Student: The target is a bacterial mRNA interferase toxin of the RelE/StbE family, from a type II toxin-antitoxin system: MTVRYSRRFRKQFQKLPVKTQLQFERRFNLFLADPRHPMLNIHALSGKYDQSLSMSVSGDVRAIFERQKDRAEILLLAIGTHSQLY

The starting binder is a nanobody, numbered sequentially along its chain: QVQLVESVGGLVQPGDSLRLSCAASGPTSYLASMAWFRQVPGKEREFVSHISFLGRTYYADSVEGRFTISRDSAKRTVYLQMNTLAPEDTAAYYCAASNLFPENRGNPEEYDSWGQGTLVTVSS

Here is the predicted structure of the unmutated complex.
Amino acid sequence: MTVRYSRRFRKQFQKLPVKTQLQFERRFNLFLADPRHPMLNIHALSGKYDQSLSMSVSGDVRAIFERQKDRAEILLLAIGTHSQLY
Amino acid sequence: QVQLVESVGGLVQPGDSLRLSCAASGPTSYLASMAWFRQVPGKEREFVSHISFLGRTYYADSVEGRFTISRDSAKRTVYLQMNTLAPEDTAAYYCAASNLFPENRGNPEEYDSWGQGTLVTVSS
């Protein structure tokens, strides 16, 4: 399994408060162990992020990612509040 | 299994700089965290520095301001730039990696993979 991130994701992540960055790390560890965990609220997106998934981080902060068909690769695309992402 | 290979260390004078690198090889895998530890014979491994997959960095108090950790995610390589070296920096330096973000980044038990170590000697 590989994980990559876009330049946009990295820039957005670096602007987040440290507490939110740490919460993303905990949620991503959880996602890798149990991708169906209820706290993650994984759901498919349409429109701008068609073919992408949303994962809850904290409050209204979401991480947007793609998962390849064979589940071998994850691409982190964006992270932020609802207003920052949409 | 991921293998970690450190660059050759060296013998240097006080005040000198040295740059270590550590490359991950083997089956493609996610490396959430990479770190440097060091060990003087007869003592426990000491945390030096940590960098996450997403660029967050941490330093032990004894090296902060003198050492810089960086990472090239495309090459799965971590670097440790060591400036203003002093005799107390003499140690075997170990590269470490984990496929999870650690709860306690200074705890060696949170790292799954380790290099063989490379000796850095700062003359006294």

Where do they meet?

Tutor: The structures and outcomes here are all predictions, with no measured affinities behind them. In the binder's CDR1, Y30 rests against target M1 and V3. In CDR2, F53 lies on the target's strand residues V3 and Y5, with a backbone hydrogen bond to Y5, and L54 sits among target Y5, F9, F13 and F24. Binder R56 touches target F13, hydrogen-bonds to Q21 and forms a salt bridge with E25. In CDR3, L100 meets target N29, while F101 covers the helical residues E25, F28 and N29 and makes a backbone hydrogen bond to N29. Each candidate is compared with its parent, the best design so far.

Student: What happens with Y30W, F53Y and F101A together?

Tutor: That is a large predicted loss. The old rings meet target M1, V3 and Y5 and the helix around F28, but the candidate cannot be placed reliably. Enlarging two rings while removing another may spoil the fit, though no single substitution can be blamed.

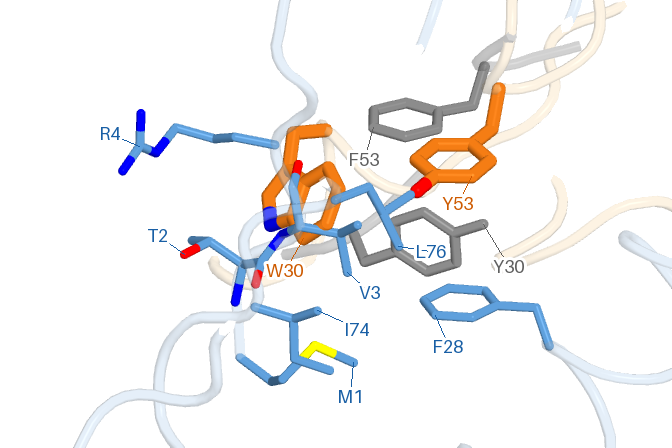
Y30W and F53Y overlaid on the parent's pose, with old side chains gray, new ones orange, and target residues including M1, V3 and F28 blue. These views use one predicted model apiece and draw its polar contacts as dashes; the discussion ignores those that don't recur across predictions.

Student: How about S52L, L54A and N99P?

Tutor: Predicted binding is much weaker, and no clear pose emerges. In the parent, S52 only grazes target E25, and N99 in CDR3 has no lasting contact. Alanine would fill less of the target's aromatic cluster than L54 does, but the other substitutions could also matter.

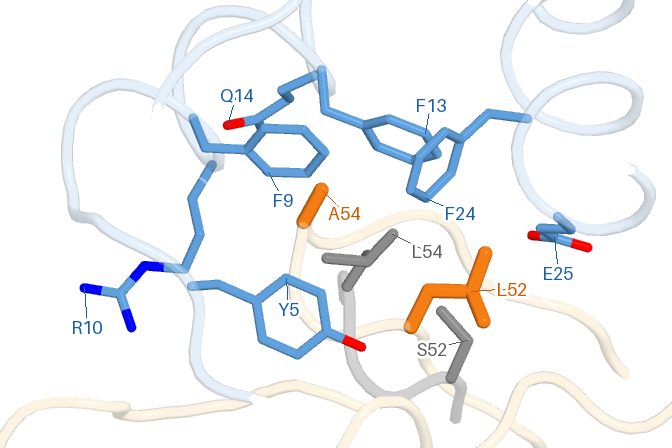
L54A and S52L beside target Y5, F9, F13, F24 and E25.

Student: And L54K alone?

Tutor: It is far inferior by the score. Leucine nestles among target Y5, F9, F13 and F24, whereas the lysine candidate has no dependable placement. The likely reason is the cost of taking a charged group out of water and burying it among hydrophobic rings.

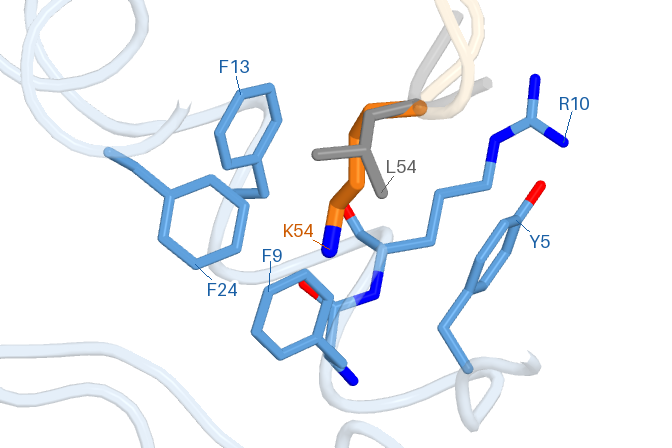
L54K overlaid on the parent's pose, near target Y5, F9, F13 and F24.

Student: What does Y30S do?

Tutor: Predicted binding is essentially unchanged, so the parent stays. Serine gives up the tyrosine's packing against target M1 and V3 and merely brushes M1, while binder R56 picks up target V18. The ring appears dispensable in this parent.

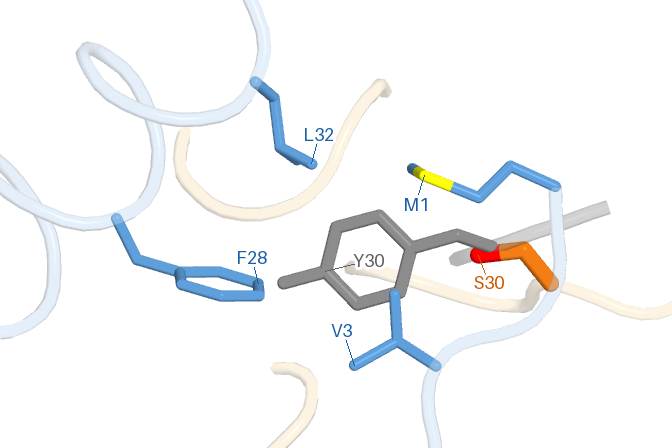
Y30S with target M1, V3, F28 and L32.

Student: How does L54I fare?

Tutor: It is inferior by the score. Leucine's seat in the target's aromatic cluster gives way to an uncertain pose. Isoleucine is the same size and also hydrophobic, but it branches closer to the backbone, which suggests that shape matters here.

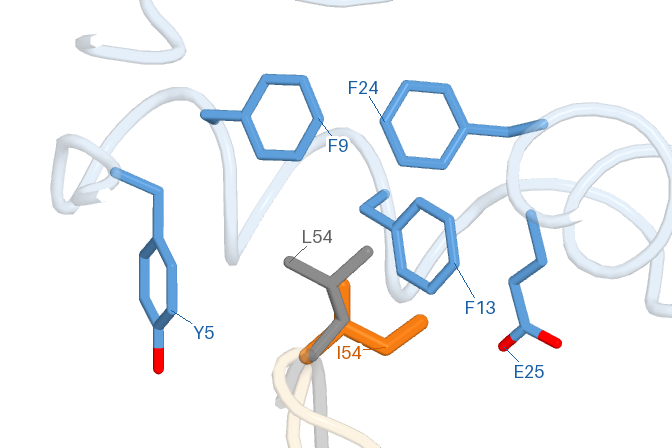
L54I superimposed on the parent's pose, among target Y5, F9, F13 and F24.

Student: What about Y30G?

Tutor: That gives a predicted loss, with no trustworthy pose. Glycine removes the ring that meets target M1 and V3, but so does serine, which is tolerated. The difference may lie in the extra flexibility glycine gives CDR1.

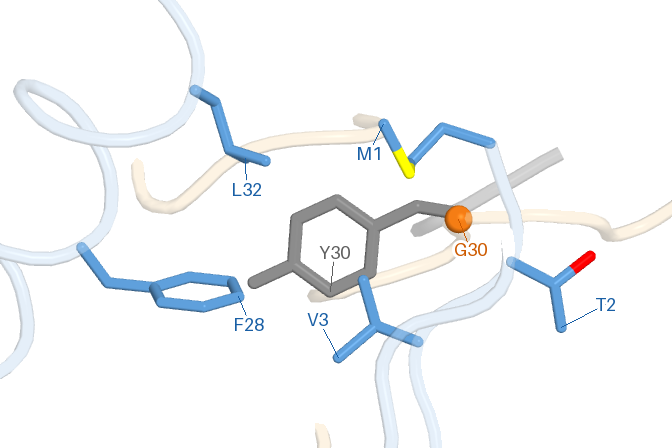
Y30G near target M1, T2, V3, F28 and L32.

Student: Suppose S29I, Y30D and R56Q come together?

Tutor: Predicted binding is far weaker, and the new contacts are unresolved. In the parent, S29 skims target M1, Y30 meets M1 and V3, and R56 engages F13, Q21 and E25. A charged aspartate beside nonpolar target residues could be costly, but its effect cannot be separated from the others.

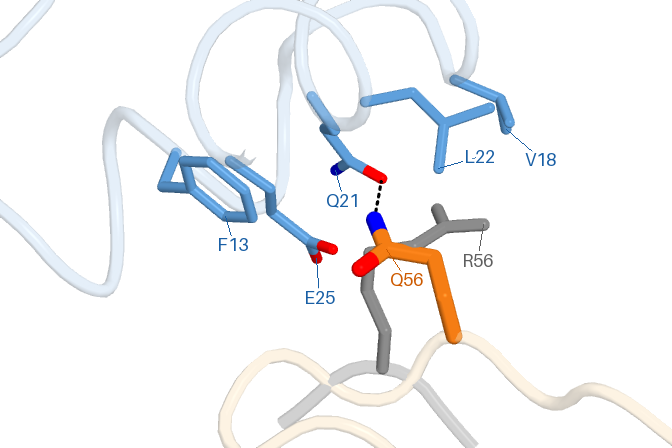
R56Q with target F13, V18, Q21, L22 and E25.

Student: What comes of T28I?

Tutor: A predicted loss. T28, in CDR1, has only glancing contact with target M1 and T2, and the isoleucine candidate lacks a convincing pose. The contacts do not explain this result.

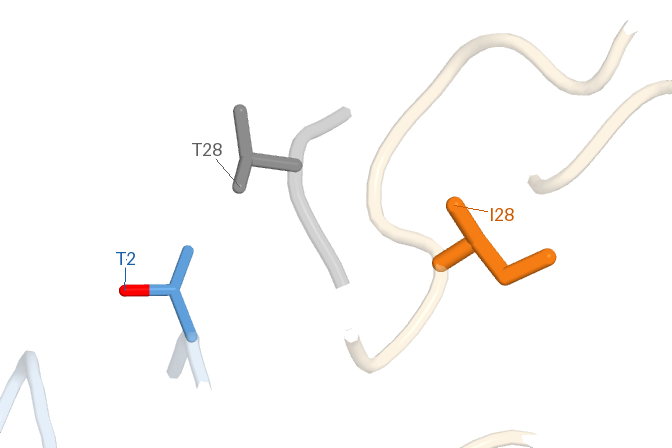
T28I overlaid on the parent's pose, beside target T2.

Student: And R56L?

Tutor: It is far superior by the score and becomes the parent. Leucine keeps the packing against target F13 and Q21 but gives up the hydrogen bond to Q21 and the salt bridge with E25. Binder S52 now hydrogen-bonds to E25.

Student: Why would a salt bridge be expendable?

Tutor: Charged groups must shed water to pair up, so a surface salt bridge often yields little. Leucine plausibly covers target F13 without that cost, while E25 still has a polar partner.

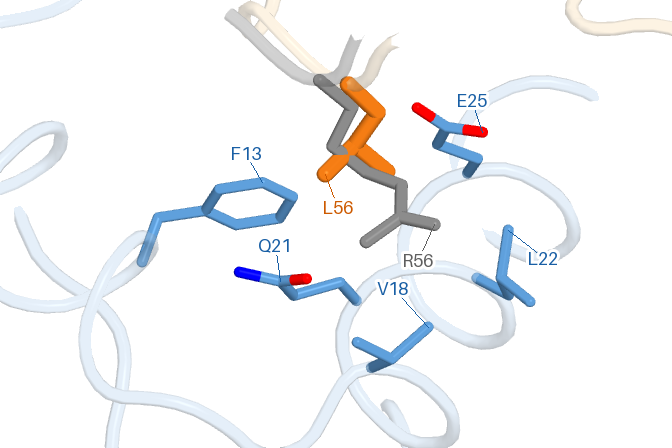
R56L with target F13, V18, Q21, L22 and E25.

Student: With L56 carried forward, what does F53Y do?

Tutor: Predicted binding is weaker. Tyrosine still lies against target V3 and Y5 and adds a hydrogen bond to the V3 backbone, but binder Y30 loses a contact with target L32 that it has in this parent. The new bond may not repay the burial of a hydroxyl and the disturbed packing nearby.

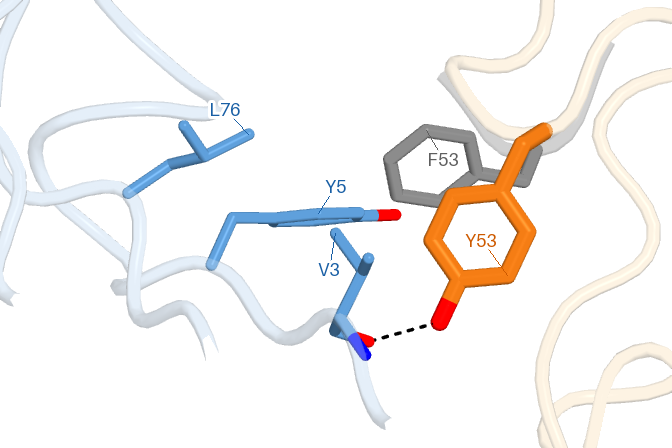
F53Y beside target V3, Y5 and L76.

Student: How do L56Y, L100N and F101L fare together?

Tutor: They bring a large predicted loss and leave the pose in doubt. In the parent, L56 meets target F13 and Q21, L100 meets N29, and F101 spans E25, F28 and N29. Packing could be upset in both CDR2 and CDR3, so the cause remains open.

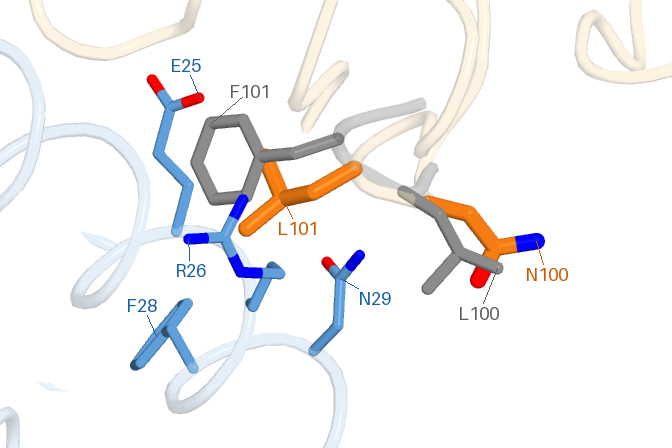
F101L and L100N laid onto the parent's pose, near target E25, R26, F28 and N29.

Student: What about F101R by itself?

Tutor: It is far inferior by the score. Phenylalanine lies across target E25, F28 and N29, whereas the arginine candidate finds no reliable arrangement. This helical surface seems to suit a flat, nonpolar ring better than a flexible positive side chain, even with E25 close by.

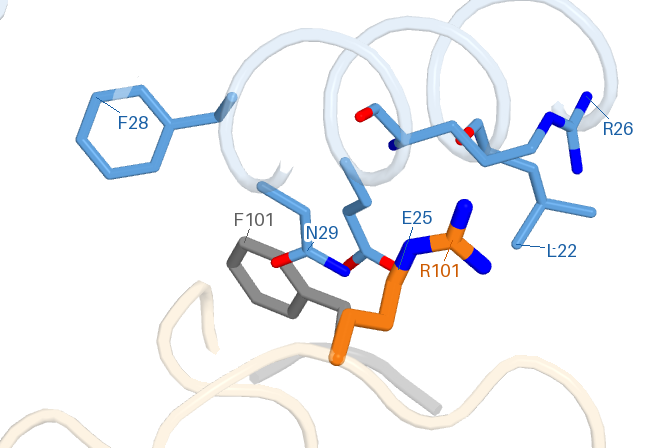
F101R overlaid on the parent's pose, with target E25, R26, F28 and N29.

Student: And L54I, now that the parent carries L56?

Tutor: Predicted binding is much weaker. L54 here touches target Y5, F13 and F24, and isoleucine again leaves the placement uncertain. A loss in both backgrounds supports the idea that branching near the backbone fits this pocket poorly.

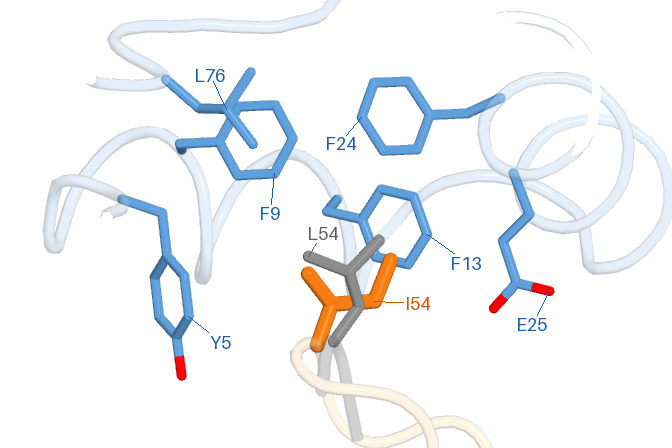
L54I among target Y5, F9, F13, F24 and L76.

Student: What happens with T28N, L54F and E109A?

Tutor: That is a large predicted gain, and all three pass into the new parent. Where L54 meets target Y5, F13 and F24, F54 also reaches F9, F28 and L76, and binder L56 gains target L22. N28 grazes target M1 just as threonine does, and binder position 109 has no persistent contact before or after. A ring filling the aromatic pocket more fully is an appealing explanation, but no candidate isolates L54F, so the gain belongs to the set.

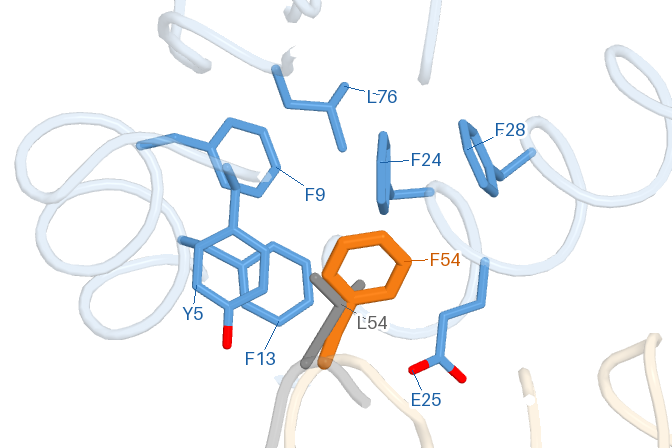
L54F among target Y5, F9, F13, F24, F28 and L76.

Student: From that parent, how about F53L, N99P and F101M?

Tutor: The candidate is far inferior by the score and has no well-defined pose. It loses the F53 ring from target V3 and Y5, and the F101 ring from E25, F28 and N29. Nonaromatic replacements may cover those surfaces poorly. N99 makes no stable contact, but proline there could also reshape CDR3.

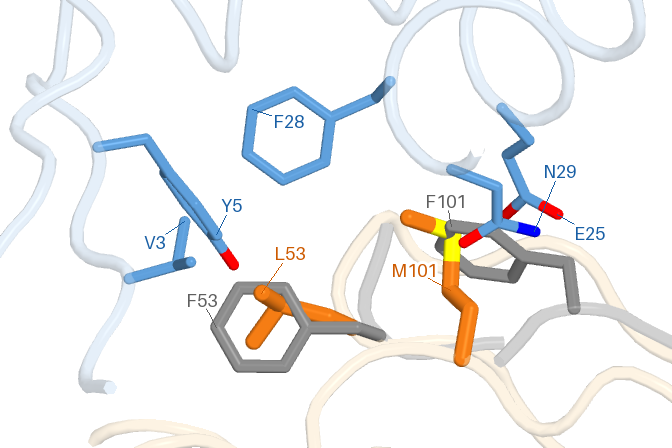
F101M and F53L with target V3, Y5, E25, F28 and N29.

Student: What of Y30F, F54W and F101K?

Tutor: They give a large predicted loss, with no credible placement. The parent's Y30 touches target M1, V3, F28 and L32, F54 occupies the pocket, and F101 covers the helix. Tryptophan might be too bulky, and lysine recalls the loss with arginine at 101, but the individual effects are unknown.

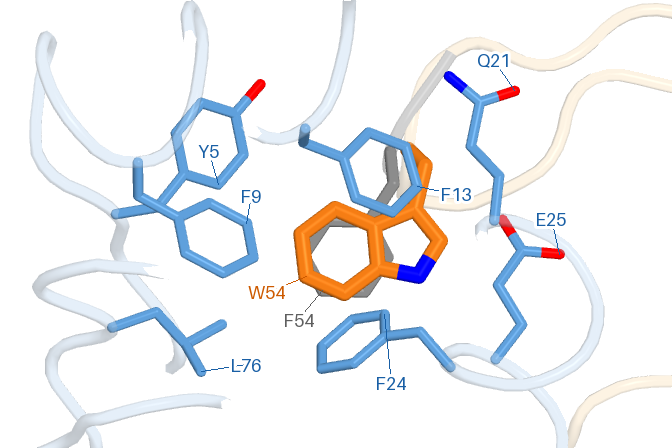
F54W superimposed on the parent's pose, among target Y5, F9, F13, F24 and L76.

Student: And Y30F alone?

Tutor: Predicted binding is stronger, and the substitution is kept. Phenylalanine retains target V3, F28 and L32 but lets go of M1, and binder S29 loses its hydrogen bond to the M1 backbone. This nonpolar patch may prefer a ring without a hydroxyl. The result also shows that a losing combination can hide a useful substitution.

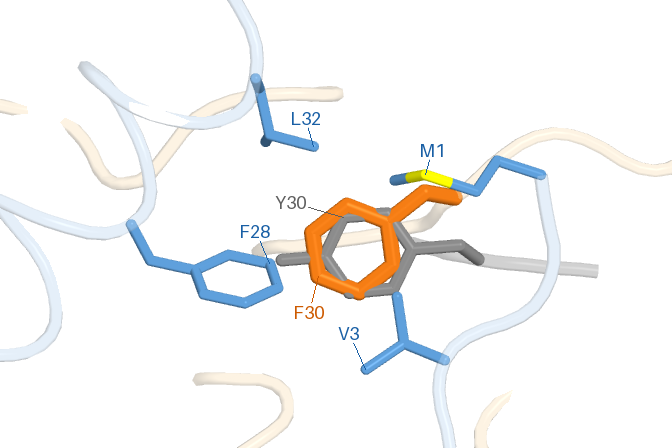
Y30F with target M1, V3, F28 and L32.

Student: Which design is best overall?

Tutor: The one carrying T28N, Y30F, L54F, R56L and E109A, which has a confidently predicted interface and is far superior to the start by the score: QVQLVESVGGLVQPGDSLRLSCAASGPNSFLASMAWFRQVPGKEREFVSHISFFGLTYYADSVEGRFTISRDSAKRTVYLQMNTLAPEDTAAYYCAASNLFPENRGNPAEYDSWGQGTLVTVSS

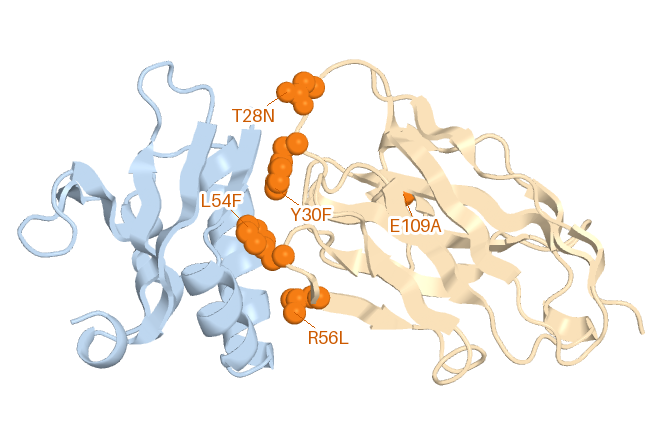
The whole final complex, with the target pale blue, the binder pale orange, and side chains that differ from the start as orange spheres.

Student: So what does this target want from a binder?

Tutor: The predictions favor well-fitted hydrophobic side chains. At the center, binder F54 sits among target Y5, F9, F13, F24, F28 and L76. Around it, they favor phenylalanine at 30 against target V3, F28 and L32, at 53 against V3 and Y5, and at 101 against E25, F28 and N29. Leucine suits position 56, beside target F13, Q21 and L22, and binder L100 rests on target N29.

Polar contacts complete the modelled interface. Binder S52 hydrogen-bonds to target E25, framework K75 hydrogen-bonds to target Y5, and binder E103 forms a salt bridge with target R26, though none is tested alone.

The predictions argue against lysine or isoleucine at 54, arginine at 101, tyrosine at 53 and glycine at 30. Alanine and tryptophan at 54 are suspect too, but appear only in combinations. On this surface, they tend to favor close nonpolar packing over an extra hydrogen bond or salt bridge.